Fitting a nanobody to a mixed surface on RelE

The chemical problem at this site was to cover nonpolar side chains while satisfying the polar groups around them. The target, the addiction module toxin RelE, presented valines, threonines and methionines among lysines and acidic residues, spread over helix, strand and loop.

Target sequence: MQVIFDDRGCKSFFKKYNRQKKIIKDLIEKAIVKEVTTGMTKIKLASRKRIKGQKIYEFRLNLGTIGSARIAFSVFKDQATIYFISKDIEKASFSKAFEKILR

Starting nanobody (VHH): QVQLVETGGGLVQPGGSLKLSCAASGSVSGINYMGWYRQAPGKQRELVATMSSSGTTFSEDSVKGRFTISRDNAKNTVYLQMNSLKPEDTAVYYCNAVATGRGVIAYWGQGTQVTVSS

Predicted starting complex, target first:
């Protein structure tokens, strides 16, 4: 699966974690493949809004040595687009921050 | 509507081999991932291996080097070659197919029992 990071929601995170970007991308890909292959039934929507007609999902994941993070993403065919990534694993504050980016 | 038919399960001794097959039929044009999950007694279903239509594979670390996933896209069929089988591999193996077009929809086979026992 091809993983694409949207600059609007991901640039500031990777300013801090640029050296780990390759392993973070790999960990995200593996986690998304597991969610996709089970039909996305265990994770929730990040917003009522859609991007390019696609639902936006969110979940918390372990990024190894940098700890847990939360992502907002969509899937179309063999591509996952990460619209927002944050160390703020609290769903309510994550969702509020993500809604601010969607503007 | 996708139907999945699994074959190839059975009883095998430790160190033995089995090959699982799963054919998809019905509305198969949107299928991207085909693969295998397994569920041992008292455990949660876990991903074993999956392959995209472009040939990208993912597998659990515990089966790497022992299990090989392959596909025949023309037949909409996925295979799992299982070598060096261990008692820990005993489980029901479920075929899994996933459409990732307009939405994400997962389809499941009925499962096939693999038992690794002396």
């Amino acid at each position: 699966m091809q993983v694409i990071f949207d600059d609007r929601g991901c640039k500031s995170f990777f300013k801090k974690y640029n050296r780990q970007k390759k392993i973070i991308k790999d960990l995200i890909e593996k986690a998304i493949v597991k969610e996709v292959t089970t039909g996305m039934t265990k994770i929730k929507l990040a917003s009522r809004k859609r991007i390019k007609g696609q639902k936006i999902y969110e979940f918390r994941l372990n990024l190894g040595t940098i700890g847990s993070a939360r992502i907002a993403f969509s899937v179309f065919k063999d591509q996952a687009t990460i619209y927002f990534i944050s160390k703020d694993i609290e769903k309510a504050s994550f969702s509020k921050a993500f809604e601010k980016i969607l503007r | 509507q996708v139907q999945l038919v699994e074959t190839g399960g059975g009883l095998v001794q430790p160190g033995g081999s089995l090959k699982l097959s799963c054919a998809a039929s019905g509305s198969v044009s949107g299928i991207n991932y085909m693969g295998w999950y397994r569920q041992a007694p008292g455990k949660q279903r876990e991903l074993v291996a999956t392959m995209s239509s472009s040939g990208t594979t993912f597998s659990e670390d515990s089966v790497k080097g022992r299990f090989t996933i392959s596909r025949d896209n023309a037949k909409n069929t996925v295979y799992l070659q299982m070598n060096s089988l261990k008692p820990e591999d005993t489980a029901v193996y479920y075929c899994n197919a996933v459409a990732t077009g307009r939405g994400v929809i997962a389809y499941w086979g009925q499962g096939t029992q693999v038992t690794v026992s002396s």

Residues are numbered sequentially along each chain, not by an antibody scheme. Every structure and binding outcome here was computed; none was measured. In each round, a script made substitutions in the template, the best design so far, and the variant was compared with it.

Round 1. F58Y, in CDR2, outperformed the starting design in silico. The phenylalanine had rested against the target's E29, K30 and V33. Tyrosine kept the packing on E29 and V33 and added hydrogen bonds to E29 and the M1 backbone. The gain probably came from a hydroxyl that reached polar partners while the ring still covered the valine. This variant became the template.

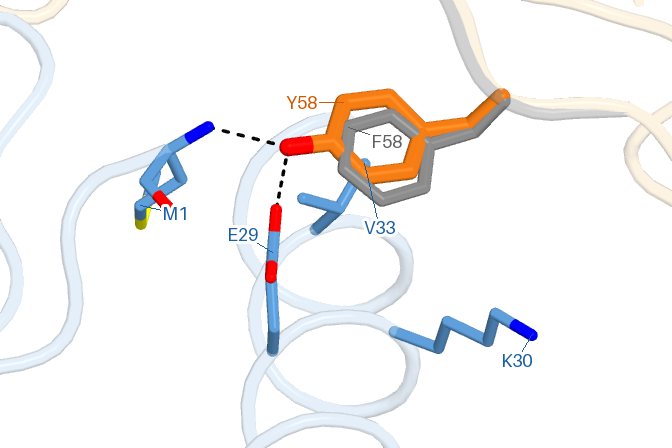
F58Y with target residues M1, E29, K30 and V33; in close-ups, the old side chain is gray, the new one orange and the target's residues blue. Throughout, dashed lines are the polar contacts of just the one model drawn; the discussion ignores those that don't recur across predictions.

Round 2. N32T and Y33F in CDR1, with T57I in CDR2, were predicted to be beneficial. N32 had hydrogen-bonded to the target's D78 and K77 backbone, whereas threonine simply packed on D78. F33 gave up the tyrosine's bond to D78 but added the target's V33 to its contacts with M1, V36 and T37. The binder's S54 now bonded to D78, and position 57 had no steady contact before or after. Credit could not be divided, and all three were carried forward.

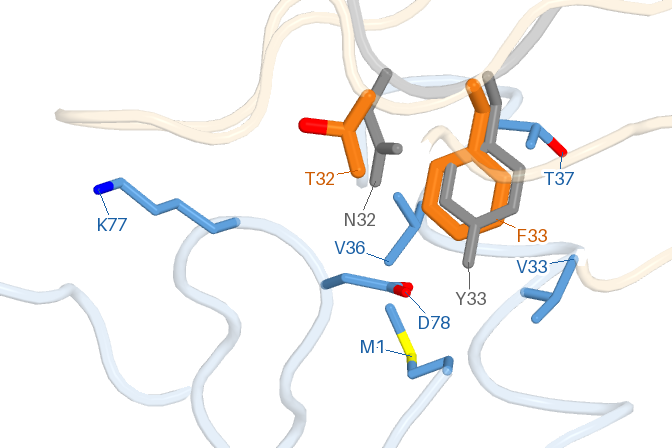
Y33F and N32T with target residues M1, V33, V36, T37, K77 and D78.

Round 3. V104S, in CDR3, underperformed in silico and was dropped. Serine still touched the target's V36, G39 and M40, and even gained a hydrogen bond to the V36 backbone. That bond apparently did not repay the loss of valine's methyl groups against a largely nonpolar patch.

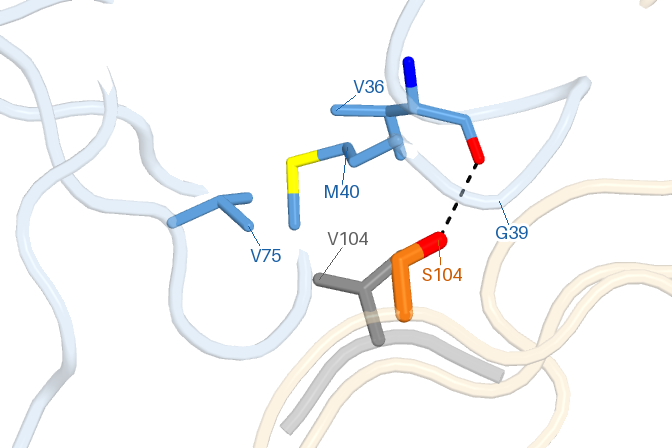
V104S with target residues V36, G39, M40 and V75.

Round 4. Together, S52D and Y58R in CDR2 were predicted to be deleterious, so the template stood. S52 had only grazed the target's D78; aspartate bonded to the M1 backbone but brought a negative charge beside D78. R58 traded the tyrosine's hydrogen bonds for salt bridges to the target's D26 and E29, while approaching the positive K30. Either repulsion, or the loss of the ring, could have outweighed the new bonds.

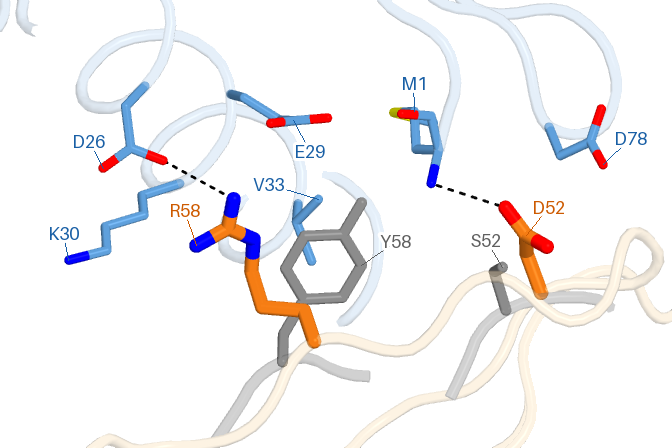
Y58R and S52D with target residues M1, D26, E29, K30, V33 and D78.

Round 5. Restoring the CDR1 tyrosine with F33Y was predicted to be neutral. It regained the hydrogen bond to the target's D78 and lost contact with V33, seemingly an even trade. This suggested that removing the hydroxyl had not by itself produced the gain in round 2. The template kept F33.

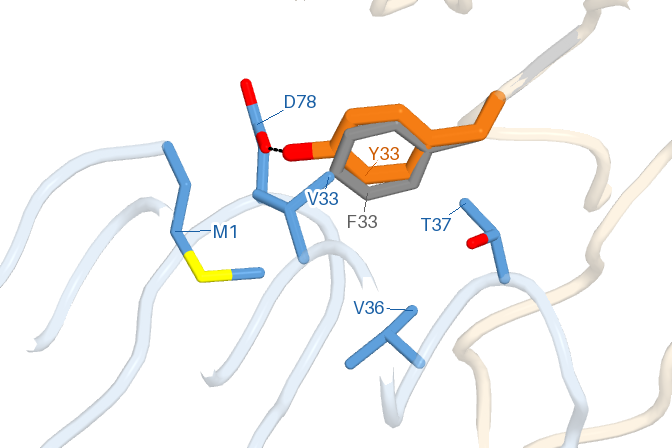
F33Y with target residues M1, V33, V36, T37 and D78.

Round 6. A variant carrying V98A and G101R, both in CDR3, outperformed the template in silico and replaced it. Alanine packed on the target's V36 and T37, as valine had. G101 had lightly brushed the target's Q54 and F76, while arginine lay against K77 despite their like charges. The binder's L47 also gained contact with the target's K34, and V104 with V75. The smaller residue at 98 may have let the surfaces settle together, but neither substitution was tested alone.

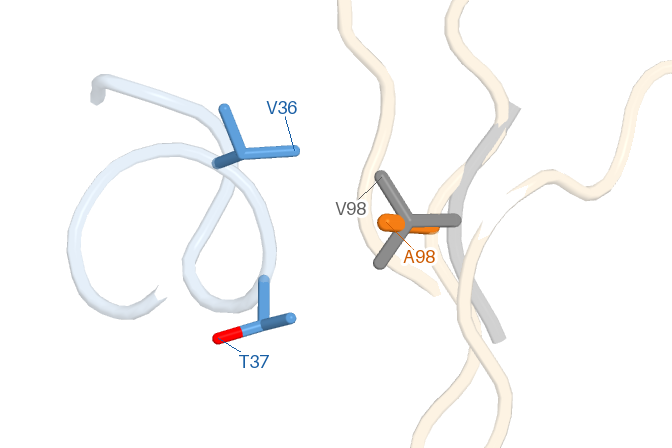
V98A with target residues V36 and T37.

Round 7. F33W in CDR1, with V104N and A106Y in CDR3, was predicted to be strongly deleterious and was discarded. No reliable binding arrangement emerged, leaving no new contacts to read. The original residues had all packed on the target: F33 around V33 and V36, V104 around M40, and A106 on T38. Added bulk or misplaced polarity might have disrupted that fit.

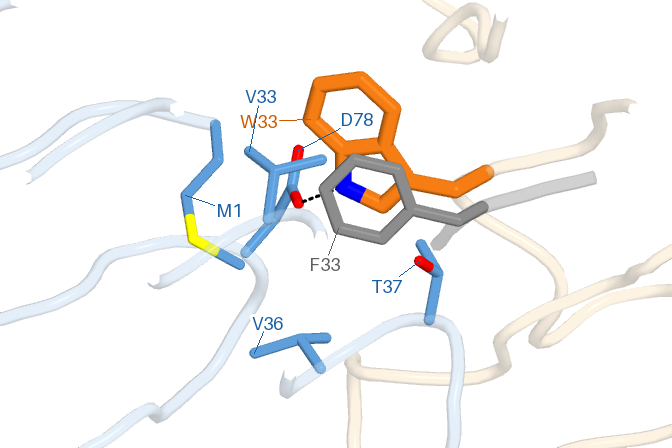
F33W with target residues M1, V33, V36, T37 and D78.

Round 8. With S52K in CDR2 and A98W in CDR3, the design underperformed by a wide margin in silico, and the template was retained. The complex could not be modelled with confidence. A98 had sat against the target's V36 and T37, where an indole plausibly had no room, although the lysine replacing S52 near D78 could also have contributed.

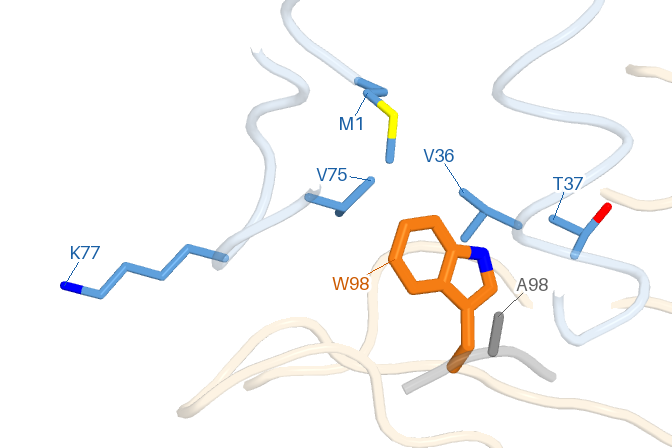
A98W with target residues M1, V36, T37, V75 and K77.

Round 9. The CDR3 substitutions N96R, R101P and A106L were predicted to be highly deleterious as a set, and none was kept. R96 preserved the asparagine's hydrogen bond to the target's T37 backbone but lost its packing there. P101 no longer met K77, and L106 left T38 to skim V36, G39 and M40. The binder's A98 also lost its contacts, suggesting that the loop as a whole sat less closely.

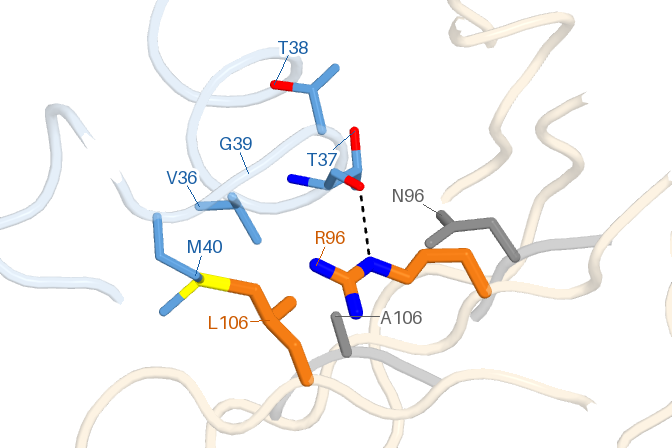
A106L and N96R with target residues V36, T37, T38, G39 and M40.

Round 10. F33L, T50L and A98Y, one in each CDR, severely underperformed in silico and were rejected. The variant's placement was too uncertain to assign contacts. It had lost the ring covering the target's V33 and V36 and enlarged two residues near T37. As in round 8, an aromatic residue at binder position 98 accompanied a large decline, which suggested crowding without proving it.

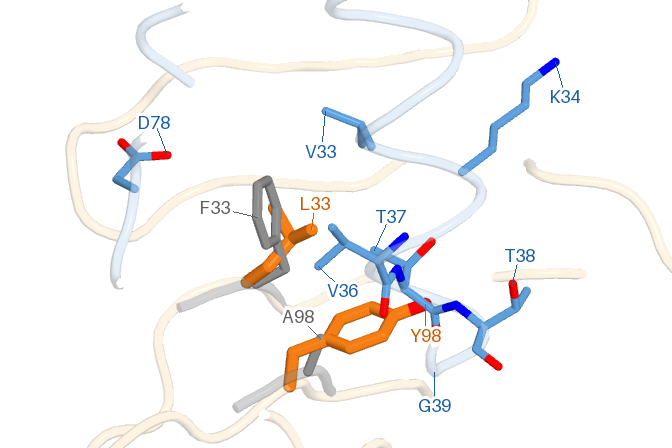
F33L and A98Y, with the variant laid onto the earlier design's pose, beside target residues V33, K34, V36, T37, T38, G39 and D78.

Round 11. On its own, F33H in CDR1 was predicted to be deleterious, and F33 stayed. Histidine hydrogen-bonded to the target's D78 but abandoned the packing on M1, V33, V36 and T37. The binder's Y58 also lost both hydrogen bonds. Tyrosine at 33 had reached D78 while keeping most of that packing, so nonpolar coverage seemed to be what mattered.

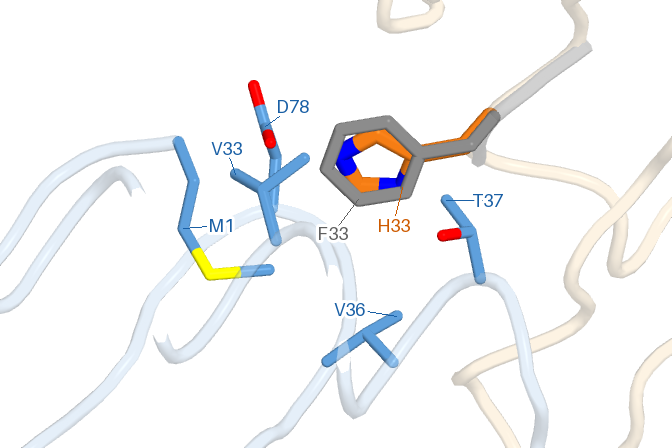
F33H with target residues M1, V33, V36, T37 and D78.

Round 12. Combining T32G in CDR1 with T56Q and Y58K in CDR2 gave a variant that underperformed in silico and was set aside. Glycine lost the threonine's contact with the target's D78, while Q56 turned a marginal contact into a hydrogen bond to the M1 backbone. K58 replaced the tyrosine's hydrogen bonds with salt bridges to the target's D26 and E29. As in round 4, those bridges brought no net gain, though other substitutions again obscured the cause.

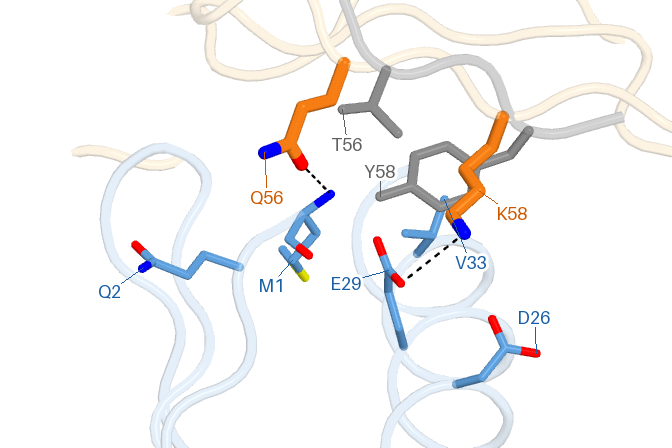
Y58K and T56Q with target residues M1, Q2, D26, E29 and V33.

Round 13. F33Y in CDR1, paired with R101M in CDR3, performed on a par with the template in silico and did not displace it. Tyrosine again bonded to the target's D78, this time losing V36. Methionine packed on the target's K77 as arginine had, without the like charge, so a positive charge at binder position 101 appeared dispensable.

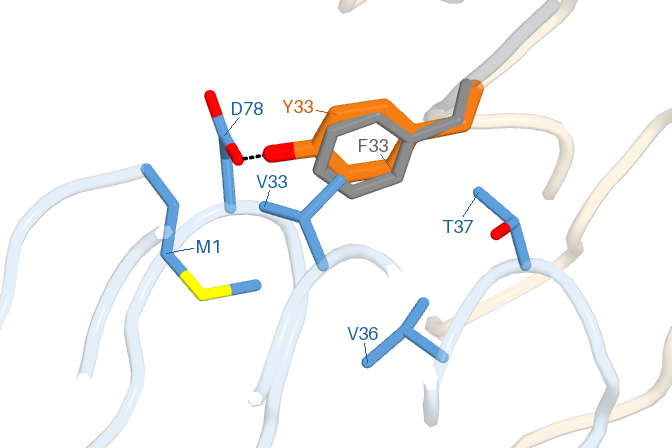
F33Y with target residues M1, V33, V36, T37 and D78.

Round 14. For T32Y and F33R in CDR1, the predicted effect was strongly deleterious, and neither was adopted. Y32 extended the threonine's contact with the target's D78 to V36 and K77. R33 formed a salt bridge to D78 but, like histidine, left the nonpolar patch. The binder's T100 also lost its backbone-to-backbone bond with the target's K77. The ion pair probably could not offset these losses.

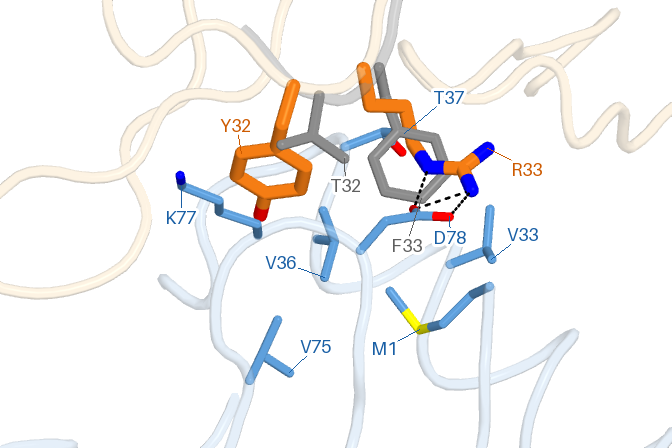
F33R and T32Y with target residues M1, V33, V36, T37, V75, K77 and D78.

Round 15. S52R, in CDR2, underperformed in silico, leaving the template unchanged. Where serine had scarcely reached the target, arginine packed on M1 and formed a salt bridge to D78. The binder's S54, however, lost its bond to D78. The contacts did not fully explain the decline; desolvating and immobilizing a long charged side chain may have cost more than it returned.

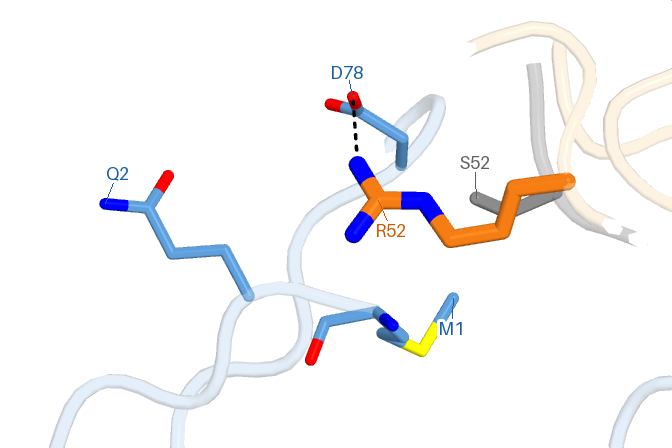
S52R with target residues M1, Q2 and D78.

Round 16. S53Y in CDR2 and T100F in CDR3 were jointly predicted to be deleterious and were not retained. S53 had been at the fringe of the target's D78, and tyrosine found no stable partner. F100 added the target's F76 to the packing on V75 and K77, but lost both of the threonine's hydrogen bonds to the K77 backbone. Those bonds had likely helped hold the loop in place.

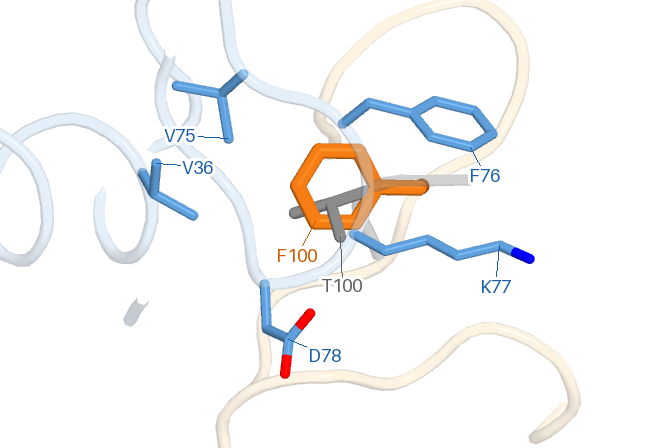
T100F with target residues V36, V75, F76, K77 and D78.

Round 17. The prediction for S52T, in CDR2, was neutral, and serine remained. A faint contact with the target's D78 gave way to an equally faint one with M1, and the binder's A98 lost contact with T37. A small, uncharged residue seemed to be tolerated here.

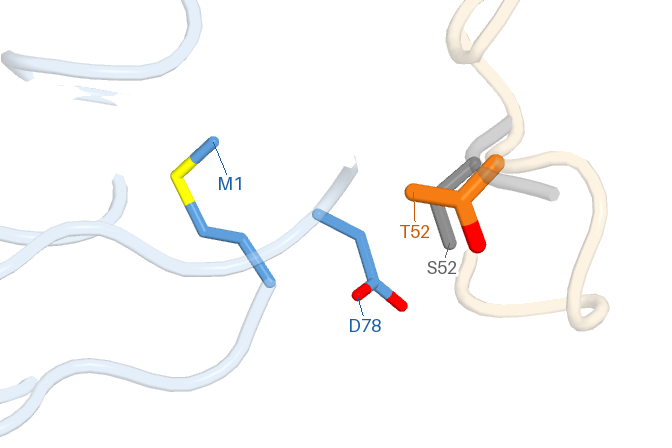
S52T with target residues M1 and D78.

The best design overall was the template from round 6, carrying N32T, Y33F, T57I, F58Y, V98A and G101R. It far outperformed the starting nanobody in silico, and its interface was predicted with confidence.

Final nanobody: QVQLVETGGGLVQPGGSLKLSCAASGSVSGITFMGWYRQAPGKQRELVATMSSSGTIYSEDSVKGRFTISRDNAKNTVYLQMNSLKPEDTAVYYCNAAATRRGVIAYWGQGTQVTVSS

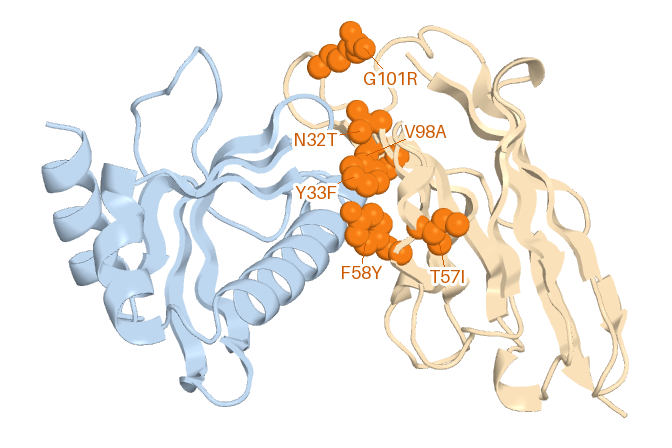
The whole final complex, with the target pale blue, the binder pale orange and the side chains that differ from the start as orange spheres.

The predictions favored a binder that covered the target's helical V33, V36 and T37 and anchored itself with mostly uncharged hydrogen bonds. On the binder, this meant phenylalanine or tyrosine at 33, tyrosine at 58 to reach the target's E29 and M1 backbone, and a nonpolar residue such as valine at 104. Combined substitutions pointed less firmly to a small residue at 98 and to threonine at 100, bonded to the target's K77 backbone; position 101 accepted arginine or methionine. The binder's Y37, N96, A106 and W108 completed the cover of the target's T37 and T38, while its L47 and E60 met K34.

The predictions disfavored bulk at binder position 98, charge at 52 or 58, and exchanging nonpolar packing at 33 or 104 for a polar bond, although several of these lessons rested on combined substitutions. Every variant that added a salt bridge to the target's D26, E29 or D78 underperformed in silico.